The target was the large subunit of bacterial thiosulfate dehydrogenase [quinone].

Target sequence: MKFLAPYEGTIFGVMRILIGLLFMQHGLQKVFGLFGGMPPEAPIFVKWVAGLIELVGGAMVAAGFMTRIAAFLCSGLMAAAYFMAHFGEGFFPIENGGELSILYCWIFLLIAAHGAGKFSVDGDGA

Starting nanobody, numbered sequentially along the chain: QVQLVETGGGLVQAGGSLRLSCAASGNIFNILRMGWYRQAPGKQRELVAAIKSYGGTIYADSVQGRFTISRDNAKNAVYLQMNSLTPEDTAVYFCNAGLTWDPDSFFKFDYWGQGTQVTVSS

All structures and binding effects described here came from computational prediction rather than experiment.

The predicted effect of F29Y+W101F+D104I was stronger binding, and this design became the incumbent. The starting binder had no reliable placement on the target. Now Ile104, in CDR3, lay among the target's Phe23, His26, Met78, Leu100 and Tyr104, while the binder's Phe101 rested on target Pro39. Tyr29, in CDR1, made no lasting contact. A largely nonpolar pocket should suit isoleucine better than charged aspartate, although the substitutions were not tested separately.

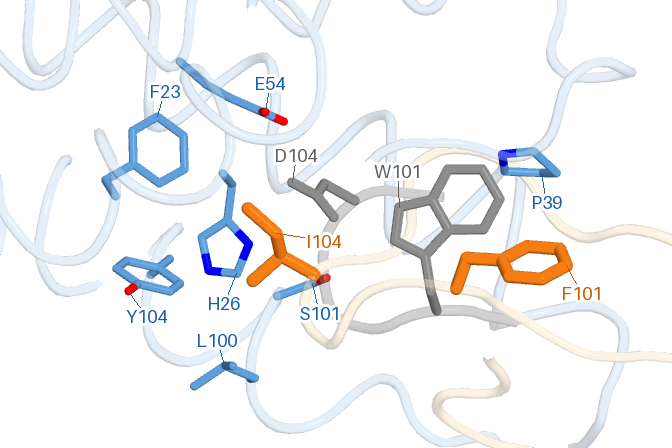
D104I and W101F are shown near target Phe23, His26, Pro39 and Leu100, with old side chains gray, new ones orange and target residues blue. Throughout, dashed lines are the polar contacts of just the one model drawn; the text follows the consensus of the predictions, so the two can differ.

P103W+I104Q pushed predicted binding downward, and the binder lost its defined position. In the incumbent, Pro103 had fitted against target His26 and Leu100, beside the pocket holding Ile104. Tryptophan added bulk and removed proline's backbone constraint, while glutamine brought a polar amide. Either could have unseated the loop.

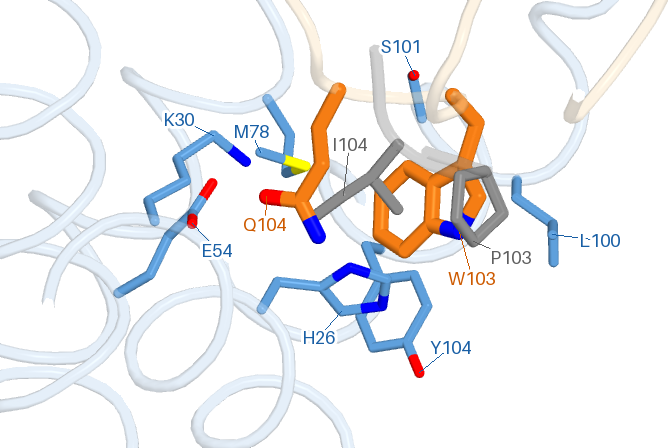
I104Q and P103W are shown with target His26, Met78, Leu100 and Tyr104.

Given D102R+K108A+Y111L, the binder was expected to bind worse, and no dependable complex emerged. These CDR3 positions had all made polar contacts with the target: Asp102 a salt bridge to Lys30, Lys108 a salt bridge to Glu89, and Tyr111 a hydrogen bond to Glu41. Reversing one charge and removing the other polar groups plausibly spoiled that complementarity.

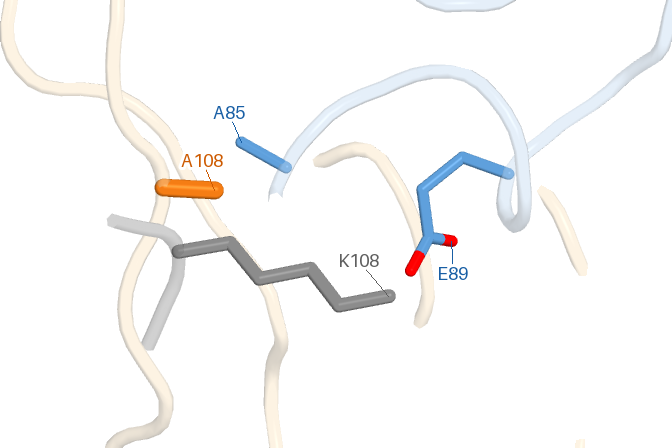
K108A is shown with target Ala85 and Glu89.

F101E+I104L+Y111F was predicted to reduce affinity, again leaving the binding mode unresolved. Glutamate replaced the ring that had covered target Pro39, and phenylalanine lacked the hydroxyl with which Tyr111 could bond to target Glu41. Leucine kept position 104 nonpolar but altered its branching. With these changes combined, leucine's own fit remained unknown.

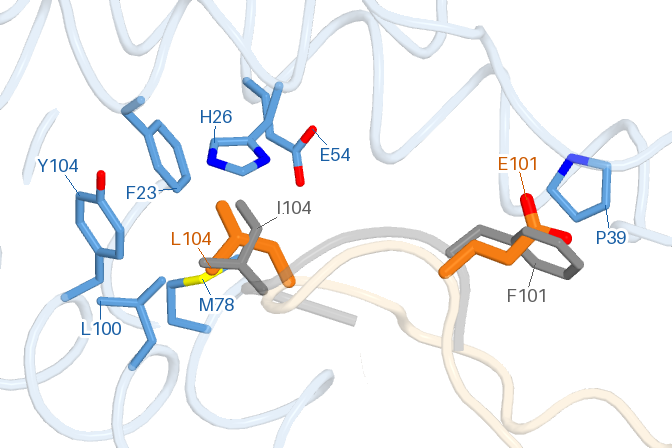
I104L and F101E are shown with target Phe23, Pro39, Met78 and Leu100.

The binder with I104Q alone was a weaker predicted hit than the incumbent. Losing the isoleucine that had nestled against target Phe23, Met78 and Leu100 was enough to leave the complex undefined. Glutamine is of similar size, so the likely problem was polarity: an amide gives up water on burial and needs hydrogen-bonding partners in return.

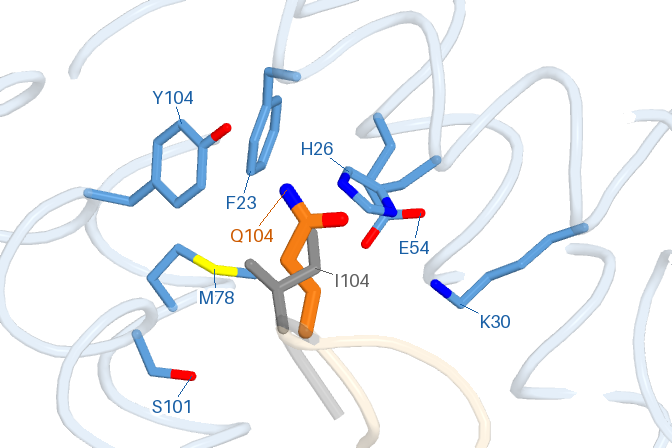
I104Q is shown with target Phe23, His26, Met78 and Tyr104.

F106P+F107Y was predicted to improve binding, and both substitutions were carried forward. In CDR3, Phe106 had spread across target Val46, Ala50, Leu77, Ala80, Ala81 and Met84, whereas Pro106 covered just Ala50 and Ala81. Tyr107 kept the contact with target Pro43 and added Val46.

Elsewhere, the binder's Phe101 reached target Met38, Ile104 reached Glu54, and Asn27 bonded to the Gly36 backbone, although Ser105 lost its backbone bond to His86. Since position 106 now touched less of the target, the gain may have come from a stiffer or better-seated loop, but neither substitution could be credited alone.

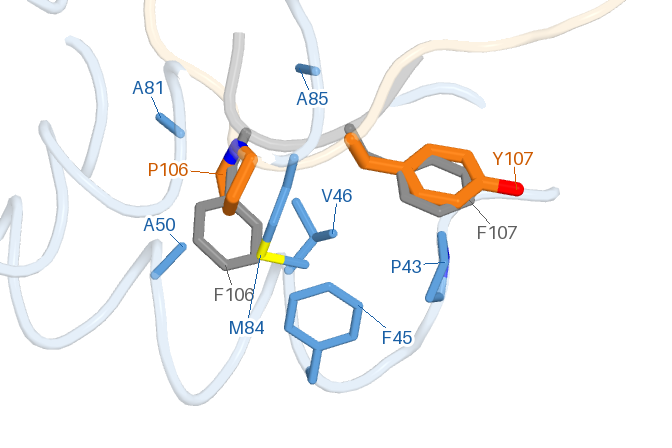
F106P and F107Y are shown with target Pro43, Val46, Ala50 and Ala81.

The expected effect of Y54F+F101P+D102E was weaker binding. In CDR2, Phe54 stayed against target Glu95 and added Ile94. Pro101 retained target Met38 and Pro39 but lost the phenyl ring's reach to Gln29 and Lys30. Glu102 preserved the salt bridge to target Lys30, bonded to His26 and touched Gln29 and Met38, but it also lay near the target's negatively charged Glu54. Repulsion there and the missing ring may have outweighed the additions.

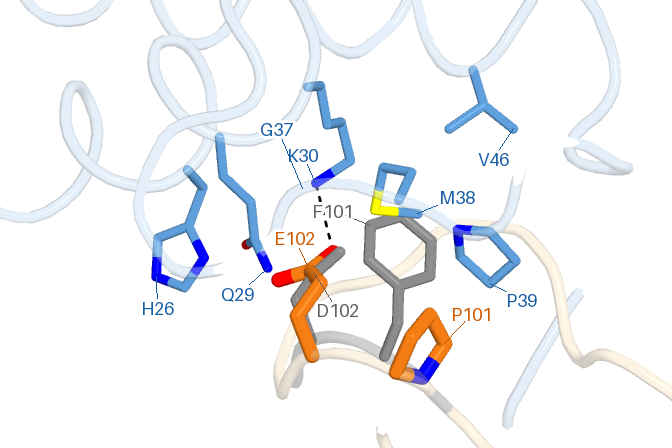
F101P and D102E are shown with target His26, Gln29, Lys30, Met38 and Pro39.

Y54G+F109Y moved predicted binding little in either direction, and the incumbent stayed. Gly54 only grazed target Glu95, on which the tyrosine had leaned. In CDR3, Tyr109 held target Pro39 and Ala42 as phenylalanine had, but not Glu41, and the binder's Ser105 regained its backbone bond to target His86. Unless the effects cancelled, the ring at position 54 contributed little.

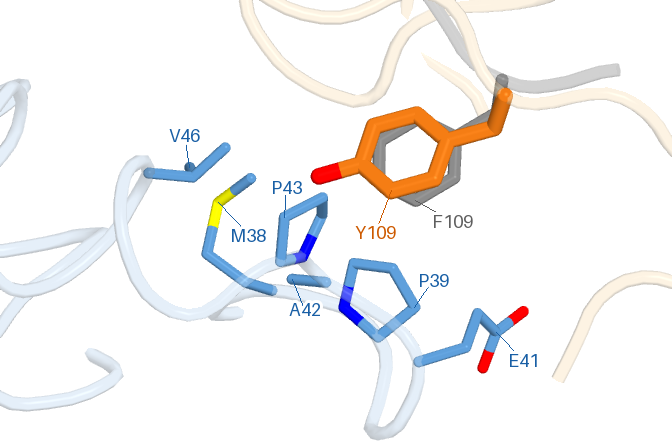
F109Y is shown with target Pro39, Glu41 and Ala42.

With L32M+K52R+Y107P, the binder was predicted to bind far worse and could no longer be placed reliably. Leu32 in CDR1 had lain against target Glu89, Lys52 in CDR2 had bonded to that residue's backbone, and Tyr107 had covered target Pro43 and Val46. The first two substitutions were chemically conservative. Proline at 107, which removed a ring and constrained the backbone directly after Pro106, was therefore a plausible but unproven cause.

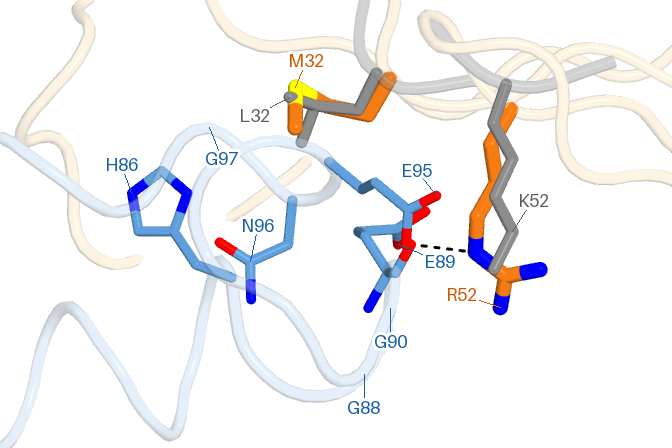
L32M and K52R are shown with target His86, Glu89 and Glu95.

R33P+F101E was a strongly affinity-reducing change in the modelled complex. Pro33, in CDR1, still touched target Glu89 but could not form arginine's salt bridge. Glu101 kept only target Pro39, giving up Gln29, Lys30 and Met38. The binder also lost the hydrogen bonds from Asn27 and Lys52 and the contact of Ile104 with target Glu54. New bonds from Asp102 to target His26 and from the Pro103 backbone to His86 apparently could not make up for the lost charge pair and aromatic cover.

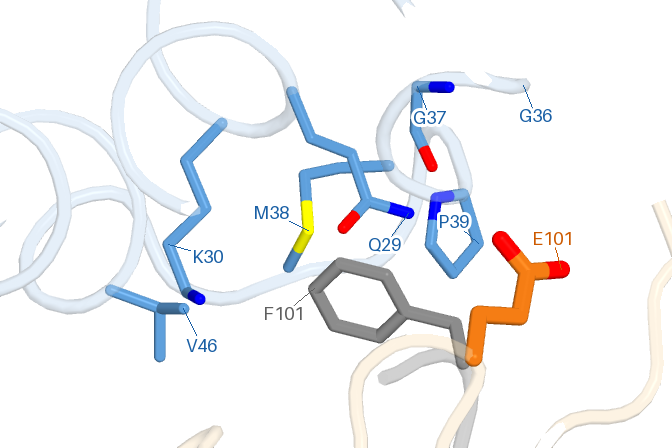
F101E is shown with target Gln29, Lys30, Met38 and Pro39.

The N27K+S105Q+F109I design was a weaker hit than the incumbent in the prediction. In CDR1, Lys27 bonded to the backbone of target Phe35 instead of Gly36. Gln105, like serine, only brushed its neighbors, including target Lys30, Ala81 and Ala85. Ile109 retained target Ala42 but lost Pro39 and Glu41, suggesting that a flat ring covered this patch better. Contacts also shifted elsewhere, with Tyr54 gaining a hydrogen bond to the backbone of target Ile94 and Lys52 losing its bond to Glu89.

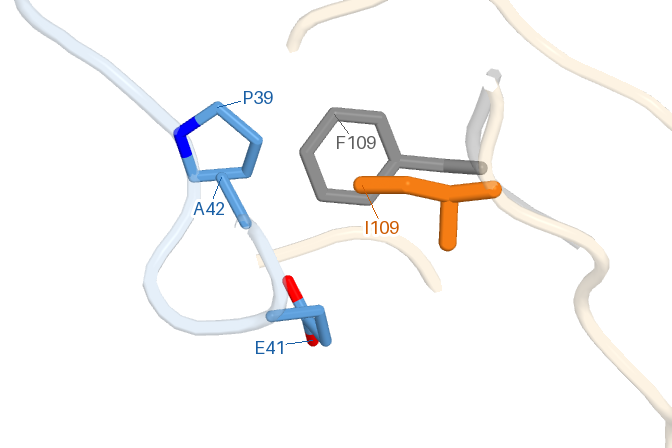
F109I is shown with target Pro39, Glu41 and Ala42.

K52L+Y54G made no real difference to computed binding and was not retained. Leu52 traded lysine's hydrogen bond to the backbone of target Glu89 for contact with Glu95. Gly54, now without a ring to lean on Glu95, bonded to it backbone to backbone, as did the binder's Ser53. CDR1 gained contacts with target Pro39 and His86 but lost its bond to Gly36, while Pro103 and Ile104 slipped from His26 and Glu54. CDR2 seemed able to meet this edge of the target in more than one way.

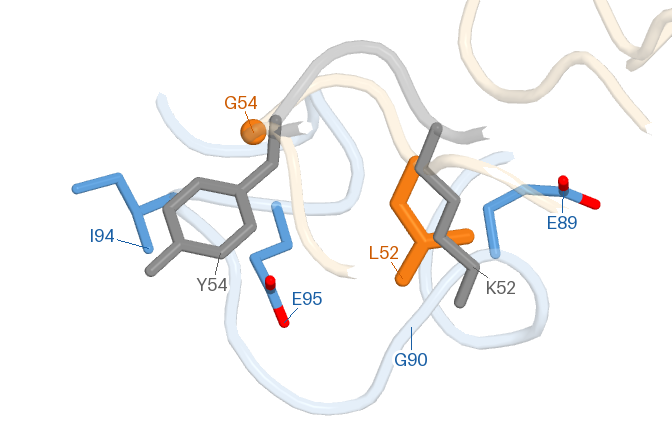
K52L and Y54G are shown with target Glu89, Ile94 and Glu95.

The predicted effect of F101Y was binding neither stronger nor weaker, so phenylalanine stayed. Tyr101 still covered target Met38 and Pro39, and a hydrogen bond from its backbone to Gln29 replaced the earlier packing against Gln29 and Lys30. The ring appeared to be the useful feature, with the hydroxyl tolerated but offering no net benefit.

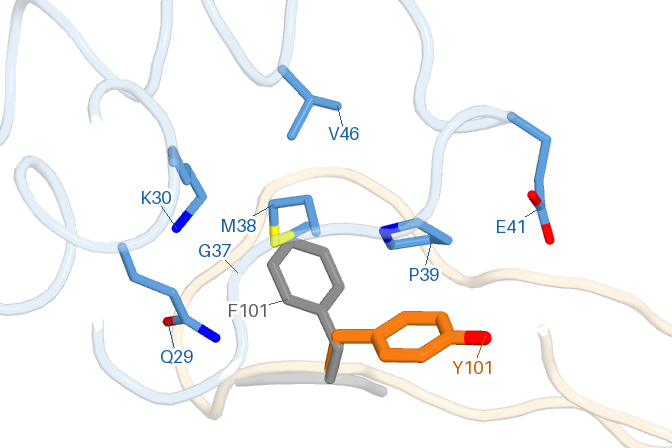
F101Y is shown with target Gln29, Lys30, Met38 and Pro39.

L32R shifted predicted binding downward. Arg32 touched target Glu89, as leucine had, and also bonded to the backbone of Asn96, but it formed no salt bridge. The binder's Tyr54 and Pro103 gained hydrogen bonds, while Asn27 and Lys52 lost theirs and Pro103 left target His26. The longer, charged side chain may have displaced its neighbors without finding a charge partner.

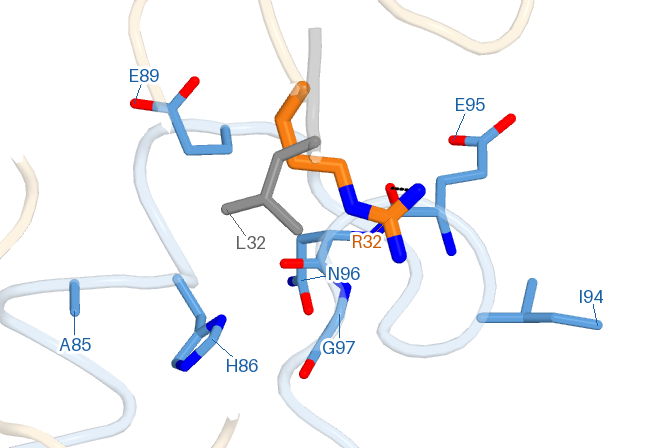
L32R is shown with target His86, Glu89 and Asn96.

Given S105T, the binder was expected to bind better, and this design became the incumbent. Serine had only skimmed target Lys30, Val46, Ala81 and Ala85. Thr105 hydrogen-bonded to Lys30 and fitted against Lys30, Met38 and Val46. Its extra methyl group probably filled a small gap and helped orient the hydroxyl, a combination the longer glutamine had not offered. The binder's Arg33 also settled against target Glu89, Asp102 bonded to His26, and the Pro103 backbone bonded to His86.

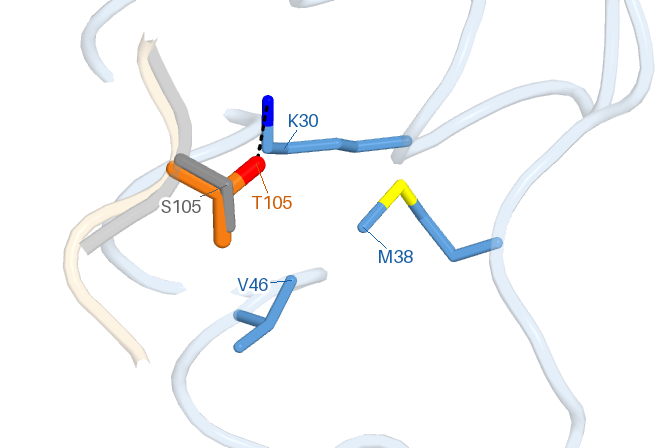
S105T is shown with target Lys30, Met38 and Val46.

N30H+S53I+K108R was an affinity-reducing change by prediction. Position 30 in CDR1 made no persistent contact with either side chain, and position 53 in CDR2 remained at the fringe of target Glu95. Arg108 kept the salt bridge to target Glu89 and added Ala85. The binder lost hydrogen bonds from Asn27 to target Gly36 and from the Phe101 backbone to Gln29, but gained some packing, and Asp102 moved away from the like-charged target Glu54. These mixed changes did not clearly explain the decline.

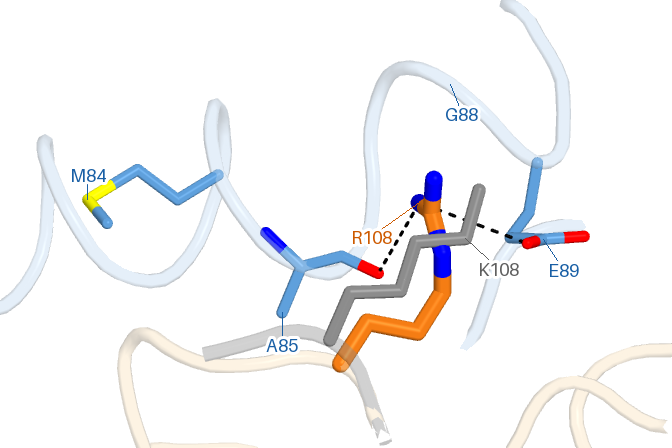
K108R is shown with target Ala85 and Glu89.

The binder with N27G+T105I+K108S was a far weaker predicted hit than the incumbent, with no well-defined complex. Glycine removed the side chain of Asn27, which had bonded to target Gly36. Isoleucine kept threonine's branching but lacked its hydroxyl for target Lys30, and serine could not replace the salt bridge to Glu89. The combined loss of polar contacts was the likely cause.

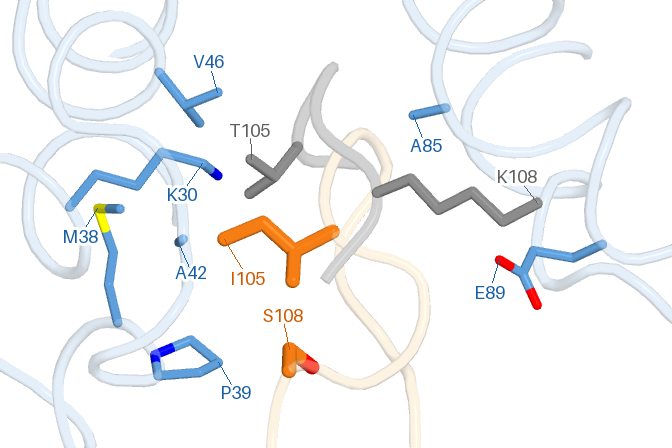
T105I and K108S are shown with target Lys30, Met38, Val46 and Glu89.

K108R alone was predicted to impair binding. Arginine preserved both the packing and the salt bridge with target Glu89, and the binder's Tyr29 and Leu32 gained contacts with target Gly97 and Asn96. However, Asn27, the Phe101 backbone and Asp102 lost their hydrogen bonds to target Gly36, Gln29 and His26. The first two losses had also accompanied the earlier Arg108 design, suggesting that the broader guanidinium group shifted the binder's seating.

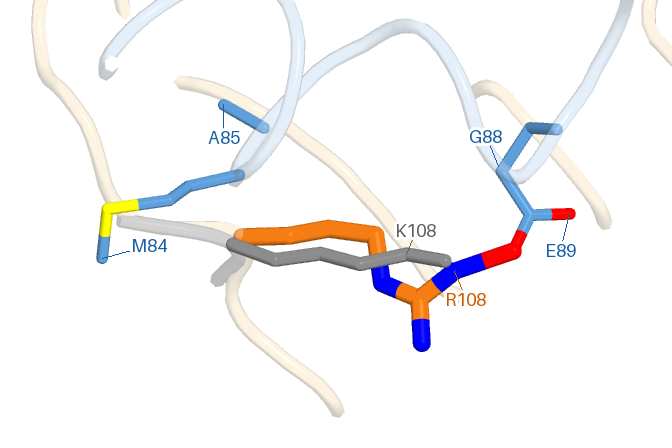
K108R is shown with target Met84, Ala85, Gly88 and Glu89.

The best design overall carried F29Y+W101F+D104I+S105T+F106P+F107Y. It was predicted to bind far better than the starting nanobody, although its modelled interface was only moderately certain.

Final sequence: QVQLVETGGGLVQAGGSLRLSCAASGNIYNILRMGWYRQAPGKQRELVAAIKSYGGTIYADSVQGRFTISRDNAKNAVYLQMNSLTPEDTAVYFCNAGLTFDPITPYKFDYWGQGTQVTVSS

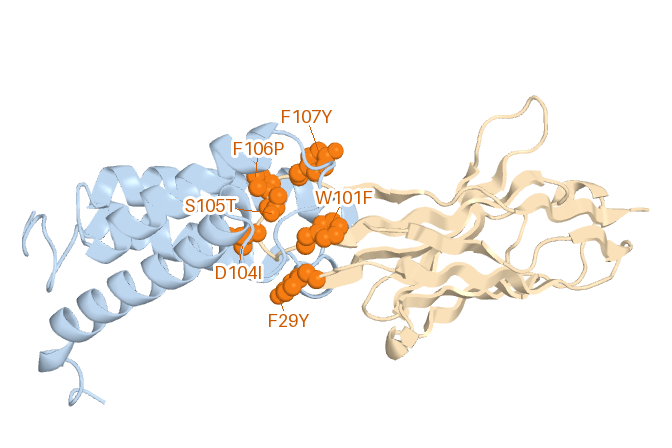
The whole final complex is shown with the target pale blue, the binder pale orange and the side chains that differ from the start as orange spheres.

The predictions favored an interface carried mainly by CDR3. At its center, binder position 104 called for a nonpolar side chain, with isoleucine filling the pocket of target Phe23, His26, Met78, Leu100 and Tyr104. Position 105 favored threonine, which combined a hydroxyl for target Lys30 with a methyl group near Met38 and Val46. Prolines at binder positions 103 and 106 flanked this pair, and aromatic rings at 101, 107 and 109 covered the target's stretch from Met38 to Val46.

Around that core, the favored designs paired binder Asp102 with target Lys30, and binder Arg33 and Lys108 with target Glu89, while Tyr111 bonded to Glu41. CDR2 positions 52 and 54 appeared more forgiving. The clearest substitutions to avoid were glutamine at 104 and arginine at 32 or 108, each of which lowered predicted binding on its own. Removing the salt bridges or the CDR3 rings was also disfavored, though only in combination with other changes.